User: The target is a HEAT repeat domain-containing protein from Paenibacillaceae: MEDWHNIIHDPNKDIYQKFDEQVDTFWRWSKTVKQEFEWETLYPNWELLNTIFNSLIDTTSYVDWDQRTINNLLFIIGRDNESELLIQKVAEYPKSILFLGKEGLSCSDADTKWQLAHYLTHAKSLQPETEEIILKYFEDQNEYVRRRALLALGILKSKYAEQCALESWRTGMKYQKLAALEVLNQMSSPHYLSLV

The starting binder is a nanobody: QVQLQESGGGLVQPGSSLRLSCAASGFKFKRYGMHWVRQAPGKGPEWVSSILGRSELSNYATSVKGRFSISRDNPSKTLYLQMNSLRPEDSAVYYCARSDRPDDDDSDDGIAYRGQGTQVTVSS

The two are predicted to dock like this:
Amino acid sequence: MEDWHNIIHDPNKDIYQKFDEQVDTFWRWSKTVKQEFEWETLYPNWELLNTIFNSLIDTTSYVDWDQRTINNLLFIIGRDNESELLIQKVAEYPKSILFLGKEGLSCSDADTKWQLAHYLTHAKSLQPETEEIILKYFEDQNEYVRRRALLALGILKSKYAEQCALESWRTGMKYQKLAALEVLNQMSSPHYLSLV
Amino acid sequence: QVQLQESGGGLVQPGSSLRLSCAASGFKFKRYGMHWVRQAPGKGPEWVSSILGRSELSNYATSVKGRFSISRDNPSKTLYLQMNSLRPEDSAVYYCARSDRPDDDDSDDGIAYRGQGTQVTVSS
């Protein structure tokens, strides 16, 4: 068994190196398992990964993150799709979650994108830029990403929430319509009663 | 293997409240829509309410809307139905059920699995 204390406190590696190695360890492990059901929960070292992730977020600034760090953050957040603990840590820092929200627009992983769309609500203090990014997630090809973006606009009470809800309703898709009704209700829209 | 176990039924008077629970195991609970379906003696199954997994959006049959409230606790893998202002016509066996497919999958889904049910009897 690895000594987690020695890994965390290794004086020969900075926090970026420690984080890179923990993500690489997860990635190598992921190649050895069948990726079905709750497969990510089988990873034995989530606690160590969380500790180093949290230290990175607490001790570094997003302005200094290089592309490798950004890619690793986006990757591992997507793999944490059951607990959402990693993105919740980023969301404690409004500027950091907004930055990753912008970087995530080009991400291919829907599990990363729907988390970013939701947790951008924690950057309400940085409006109007926050809702501008959520609106871009509202245009995603993946229905669940669009659904989470619409719900986020409702949470923020965005001036765009009613119009986006009507657009979602008009798609005819079951879950888009349900999310549209929820948002229209939250906004006290007169359209809510005409659609129920 | 998917397992659903209902509890909380009983014999109550009209106007009373009951809270049903459903313990779930054997699948990613958080990813699936969950449902309550009821069946009265001599009748077919009747959909009561549904709640989605991560977004937790809910919907109700018109006969129970405003009186019943569906909820879920994803960490404990438990589904609930709060039933208020109960009427004799609510008497039925209530079943907890899971959607066929995950609710973050953009395909049509139905109800695929159900438990053994819990009896609710509303009688004066």

What is the site like?

Advisor: It is largely helical. The target offers nonpolar surface at L151, L178 and A179, aromatic rings at W114, Y144 and Y175, positive charges at R147, R148 and K174, and acids including E38, E82 and E182. Numbering runs sequentially along each chain, not by an antibody scheme. All structures and binding outcomes here are computed, not measured.

User: Is it true that D104V in the binder would leave binding unaffected?

Advisor: No, predicted binding drops. The mutation trades an acid in CDR3 for a branched, nonpolar side chain. Neither version is placed reliably on the target, so contacts cannot explain the drop. The start remains the working design.

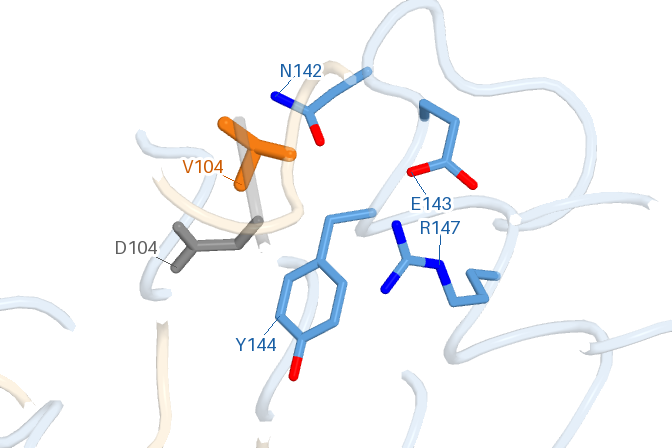
D104V near target Y144 and R147, with the old side chain gray, the new one orange and target residues blue. In every panel, a dashed line is a polar contact in that particular model; the text goes by what most predictions agree on, which may be fewer bonds.

User: Can I order N59I/D104M/D106R without worrying about losing binding?

Advisor: No, binding is expected to drop, so the start stays. This mutant makes a CDR2 position nonpolar and removes two CDR3 acids, reversing one charge. Its placement is also too uncertain to supply a reason.

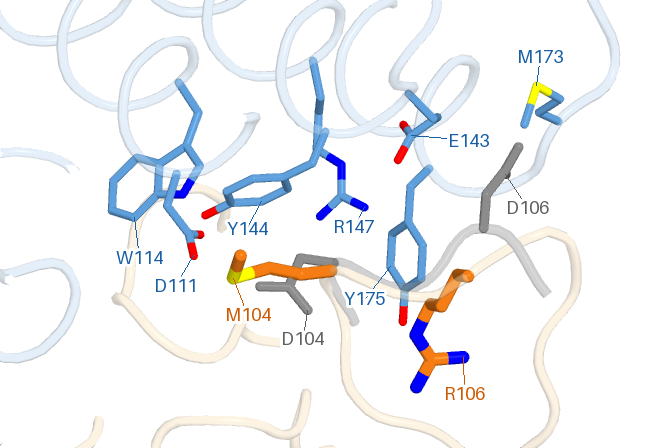
D104M and D106R, with target Y144, R147 and Y175.

User: Would R31L/R54G/D106K make the binder better?

Advisor: Probably not; it is predicted to be worse and is set aside. CDR1 and CDR2 each lose an arginine, and a CDR3 acid becomes a lysine. Again there are no dependable contacts to interpret.

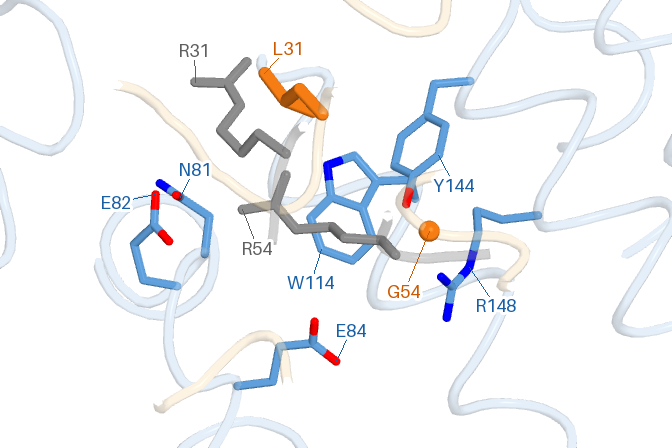
R54G and R31L, with target N81, E82 and W114.

User: Does G33A gain or lose affinity compared with the working design?

Advisor: It gains predicted affinity, and the binder now has a credible placement. The new CDR1 alanine makes no lasting target contact, so the benefit may be indirect, perhaps because alanine restricts the backbone more than glycine does. G33A is carried forward.

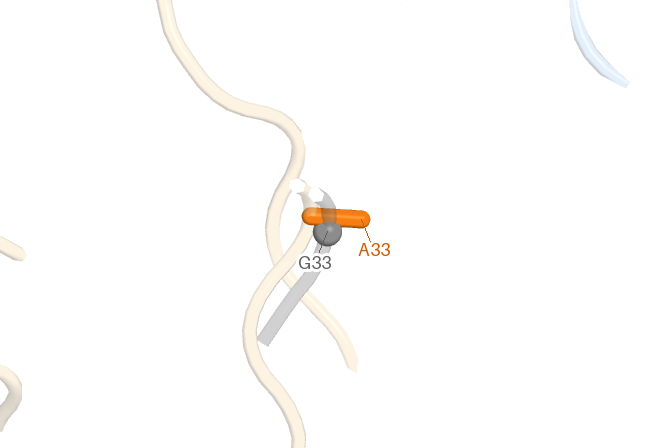
G33A, with no target residue near enough to draw.

User: Describe the predicted consequence of S58T/G110E.

Advisor: Improvement. It is a large one, and both mutations join the working design. Their own contacts do not explain it: position 58 in CDR2 only grazes target L178 before and after, and position 110 in CDR3 has no steady partner either way.

Elsewhere, binder L52 gains packing against target L178, binder D103 a salt bridge to target R147, and binder S107 a backbone hydrogen bond to target K174, while binder R31 leaves target E82. The loops may be settling better, but neither mutation can be credited alone.

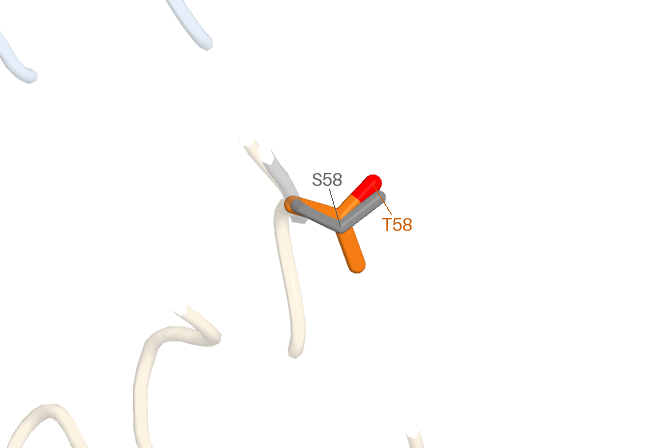
S58T, with no target residue within drawing range.

User: Tighter or looser binding after L57V/D104W?

Advisor: Much looser, in the prediction, so neither is kept. Binder L57 in CDR2 nestles among target L151, L178, A179 and E182, and binder D104 rests on target Y144. The mutant has no reliable placement. Valine may be too short for that patch, or tryptophan too bulky at 104.

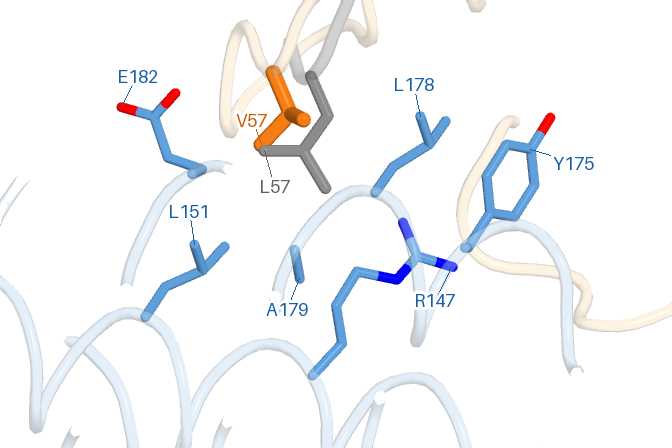
L57V, with target L151, L178, A179 and E182.

User: Is it true that R54Y/D106F would leave binding unaffected?

Advisor: No, computed binding falls sharply. In the working design, which stays, R54 hydrogen-bonds to the backbone of target N81 and lies against target W114, while binder D106 just brushes target Y175. With the two aromatics, the binding mode becomes uncertain. Losing arginine's reach and charge beside the tryptophan ring is one possible cause.

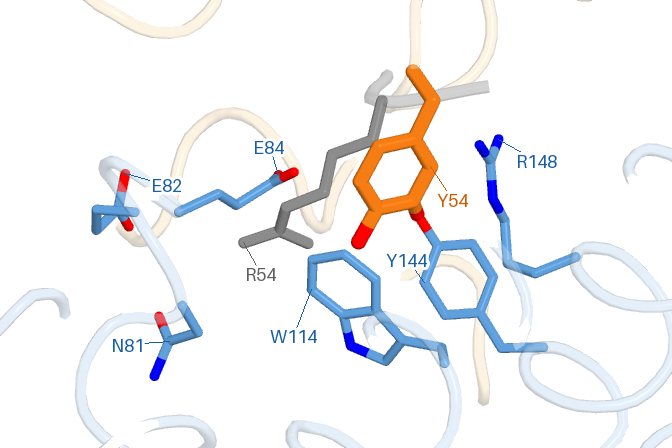
R54Y, with target N81, E82 and W114.

User: Can I safely order R54F/D104E/D109Y?

Advisor: No, predicted binding drops steeply, and the mutant is discarded. Besides altering binder R54 and D104, it removes D109 from CDR3. That aspartate makes a salt bridge and a backbone hydrogen bond with target K174, and both hydrogen-bonds to and rests against target Y175. Tyrosine cannot replace the charge pairing, though with three mutations and no trustworthy placement the cause stays open.

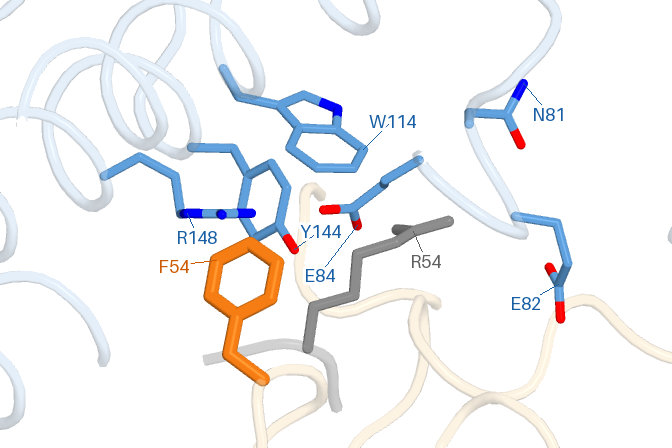
R54F, with target N81, W114 and R148.

User: Would D103M make the binder better?

Advisor: Probably not; it is modelled as far worse, so D103 stays. Methionine at this CDR3 position keeps the backbone hydrogen bond to target R147 and the packing with target Y175, and adds target Y144, but loses the salt bridge to R147. Binder L52 and S107 also let go of target L178 and K174, respectively. Binder E56 picks up target Y144, R147 and L151, apparently without compensating.

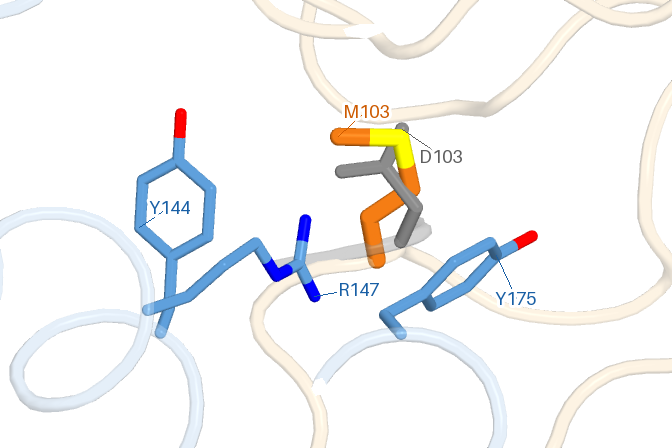
D103M, with target Y144, R147 and Y175.

User: Does L52K/D104S/D109S gain or lose affinity?

Advisor: It loses a great deal of predicted affinity and is not kept. Binder L52 in CDR2 lies against target Y175 and L178, probably a poor place for a charge. The serines shorten the side chain beside target Y144 and remove the acid paired with target K174. Any of these could matter, and the mutant cannot be positioned with confidence.

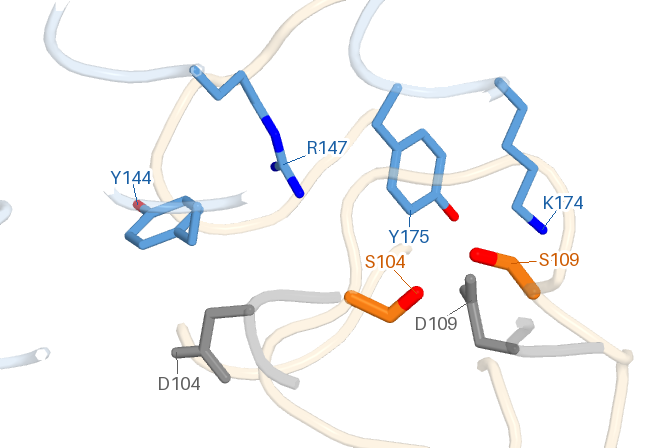
D109S and D104S laid onto the working design's pose, with target Y144, K174 and Y175.

User: What is expected of A33W/L57R?

Advisor: Decline. It is severe, so the working design stands. Binder A33 only skims target Y175 and may lack room for tryptophan, while arginine at 57 brings charge to a mostly nonpolar patch. Both are inferences, since no clear binding mode emerges.

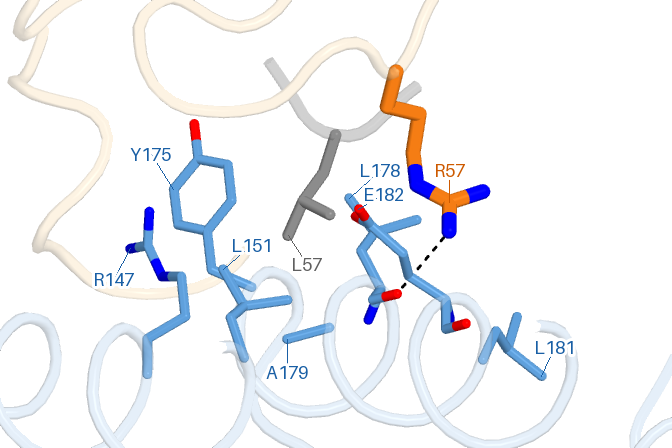
L57R, with target L151, L178 and E182.

User: Tighter or looser after D103T?

Advisor: Looser, by prediction, though less drastically than with methionine. Threonine retains the backbone hydrogen bond to target R147 and the contact with target Y175, but the salt bridge goes, as does binder S107's hydrogen bond to target K174. Both neutral replacements do worse, which suggests the charge matters. D103 stays.

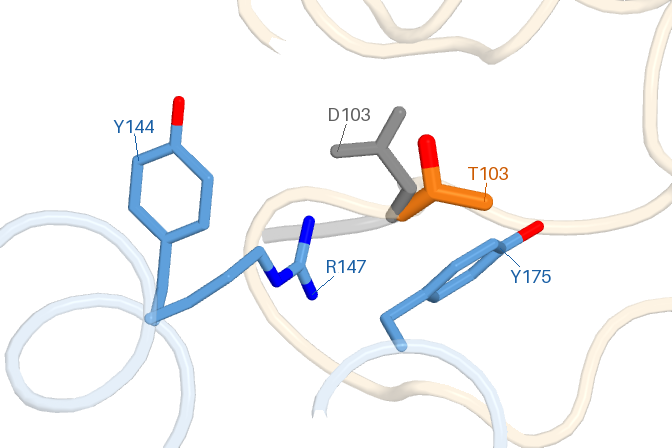
D103T, with target Y144, R147 and Y175.

User: Is it true that L52Y/R54N/L57I would make no difference?

Advisor: No, modelled binding falls a long way, and none is kept. Three CDR2 contacts change together: the side chain on target Y175 and L178 grows, the one on target W114 shrinks and loses its charge, and the one on target L151 changes shape. The mutant's placement is too doubtful to separate their effects.

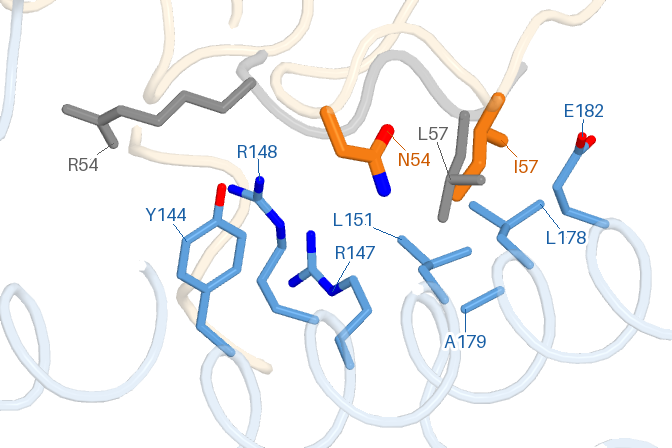
R54N and L57I, with target R148, L151 and L178.

User: Can I order L52Y alone without losing binding?

Advisor: No, a large loss is predicted, so L52 stays. Tyrosine still touches target Y175 and L178, but binder N59 loses target L178, binder D103 its salt bridge, and binder S107 its hydrogen bond. Binder K30 gains a salt bridge to target E84, while binder R54 ends up near the like-charged target R148. The larger ring seems to push the interface out of register.

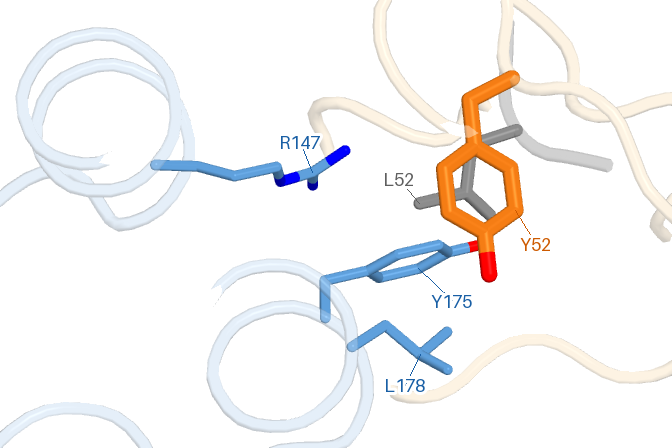
L52Y, with target R147, Y175 and L178.

User: Would L57I alone make the binder better?

Advisor: Probably not; it is computed to be worse, so L57 stays. Isoleucine meets the same four target residues, yet binder L52 loses target L178 and binder S107 loses target K174. Branching closer to the backbone may shift how the loops sit, suggesting that shape matters here as well as hydrophobicity.

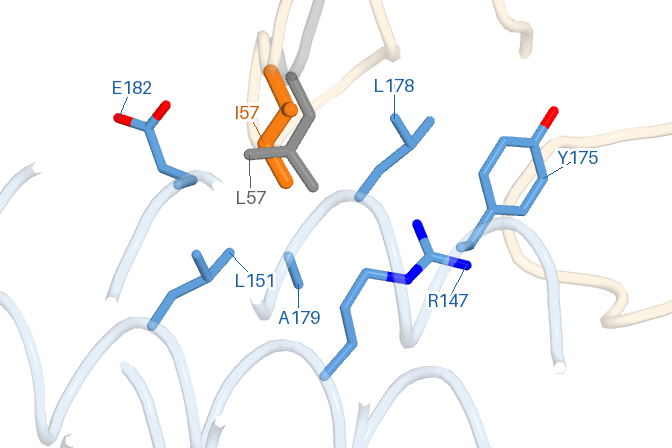
L57I, with target L151, L178, A179 and E182.

User: Does S55T/D105S/S107I gain or lose affinity?

Advisor: It gains predicted affinity and becomes the working design. In CDR2, S55 only grazes target Y144, R147 and L151, whereas threonine, with its extra methyl, sits against target R148 and L151. In CDR3, position 105 has no steady contact either way, and I107 gives up serine's contacts with target K174 and Y175. Binder D108 now leans on target K174, and binder R54 loses its hydrogen bond to target N81. The threonine packing is a plausible contributor, but no mutant isolates it.

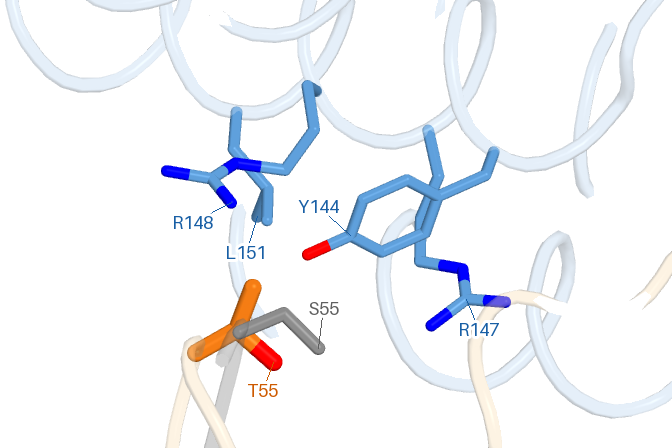
S55T, with target Y144, R147, R148 and L151.

User: A verdict on the predicted effect of L57W/D106K?

Advisor: Decline. It is large, and neither is kept. Tryptophan may overfill the patch that binder L57 occupies, and lysine reverses the charge of binder D106, which now lightly touches target N142. The mutant's own contacts cannot be read reliably.

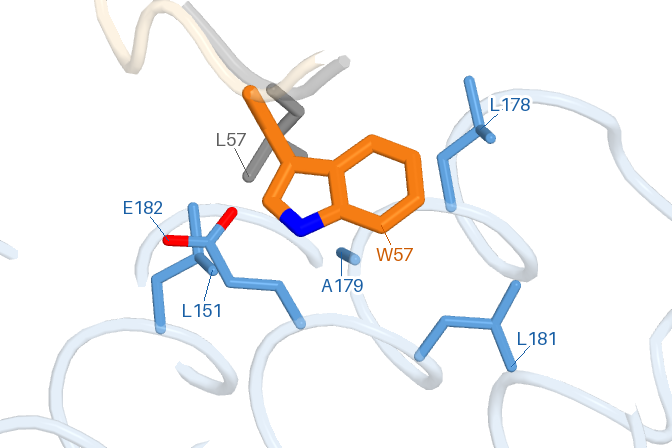
L57W, with target L151, L178, A179 and E182.

User: Tighter or looser after L57F/D106Y?

Advisor: Far looser, as modelled, so the working design is unchanged. Phenylalanine keeps target L151 and E182 but loses L178 and A179. Binder L52 and N59 also come off target L178, and binder D103 loses its salt bridge. Binder Y106 reaches target E143 and binder K28 engages target F37, apparently too little in return. The ring at 57 may fit poorly, though the tyrosine could share the blame.

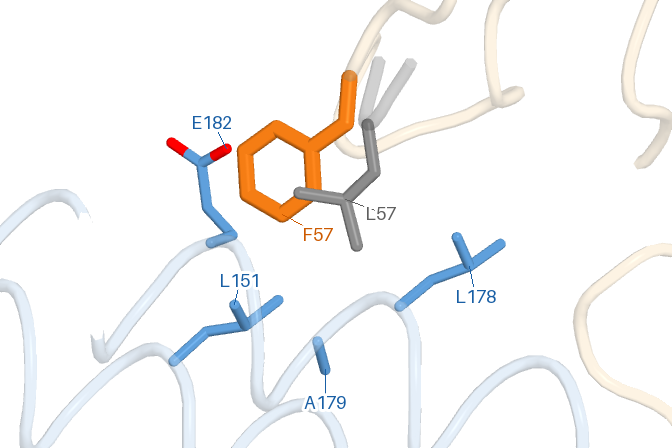
L57F, with target L151, L178, A179 and E182.

User: Which design is best overall, and what does this target want?

Advisor: G33A/S55T/S58T/D105S/S107I/G110E is predicted to bind far better than the start, with a confidently modelled interface. Its sequence is: QVQLQESGGGLVQPGSSLRLSCAASGFKFKRYAMHWVRQAPGKGPEWVSSILGRTELTNYATSVKGRFSISRDNPSKTLYLQMNSLRPEDSAVYYCARSDRPDDSDIDDEIAYRGQGTQVTVSS

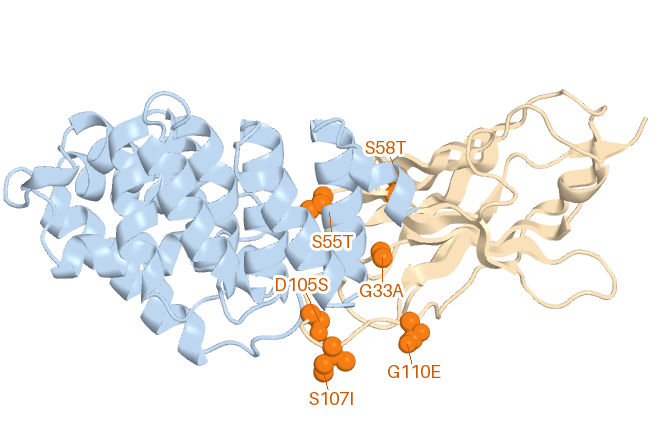
The final complex, with the target pale blue, the binder pale orange and side chains that differ from the start as orange spheres.

The predictions favor closely fitting nonpolar side chains in CDR2: leucine at 52 against target Y175 and L178, and leucine at 57 against target L151, L178, A179 and E182. Alongside them, binder T55 meets target R148 and L151, binder N59 meets target L178, and binder R54 lies on target W114.

In CDR3 they favor acids facing the target's positive charges: D103 with target R147 and, less directly tested, D109 with target K174 and Y175. Binder D104 and D108 add packing on target Y144 and K174, while K28 and K30 in CDR1 touch target E38 and E82. Alanine at binder position 33 and the T58/E110 pair are also favored, despite little direct contact.

The predictions argue against neutralizing binder D103, enlarging L52 to tyrosine, or reshaping L57 even to isoleucine. Mutants replacing binder R54 or D109 also fare worse, though always alongside other mutations.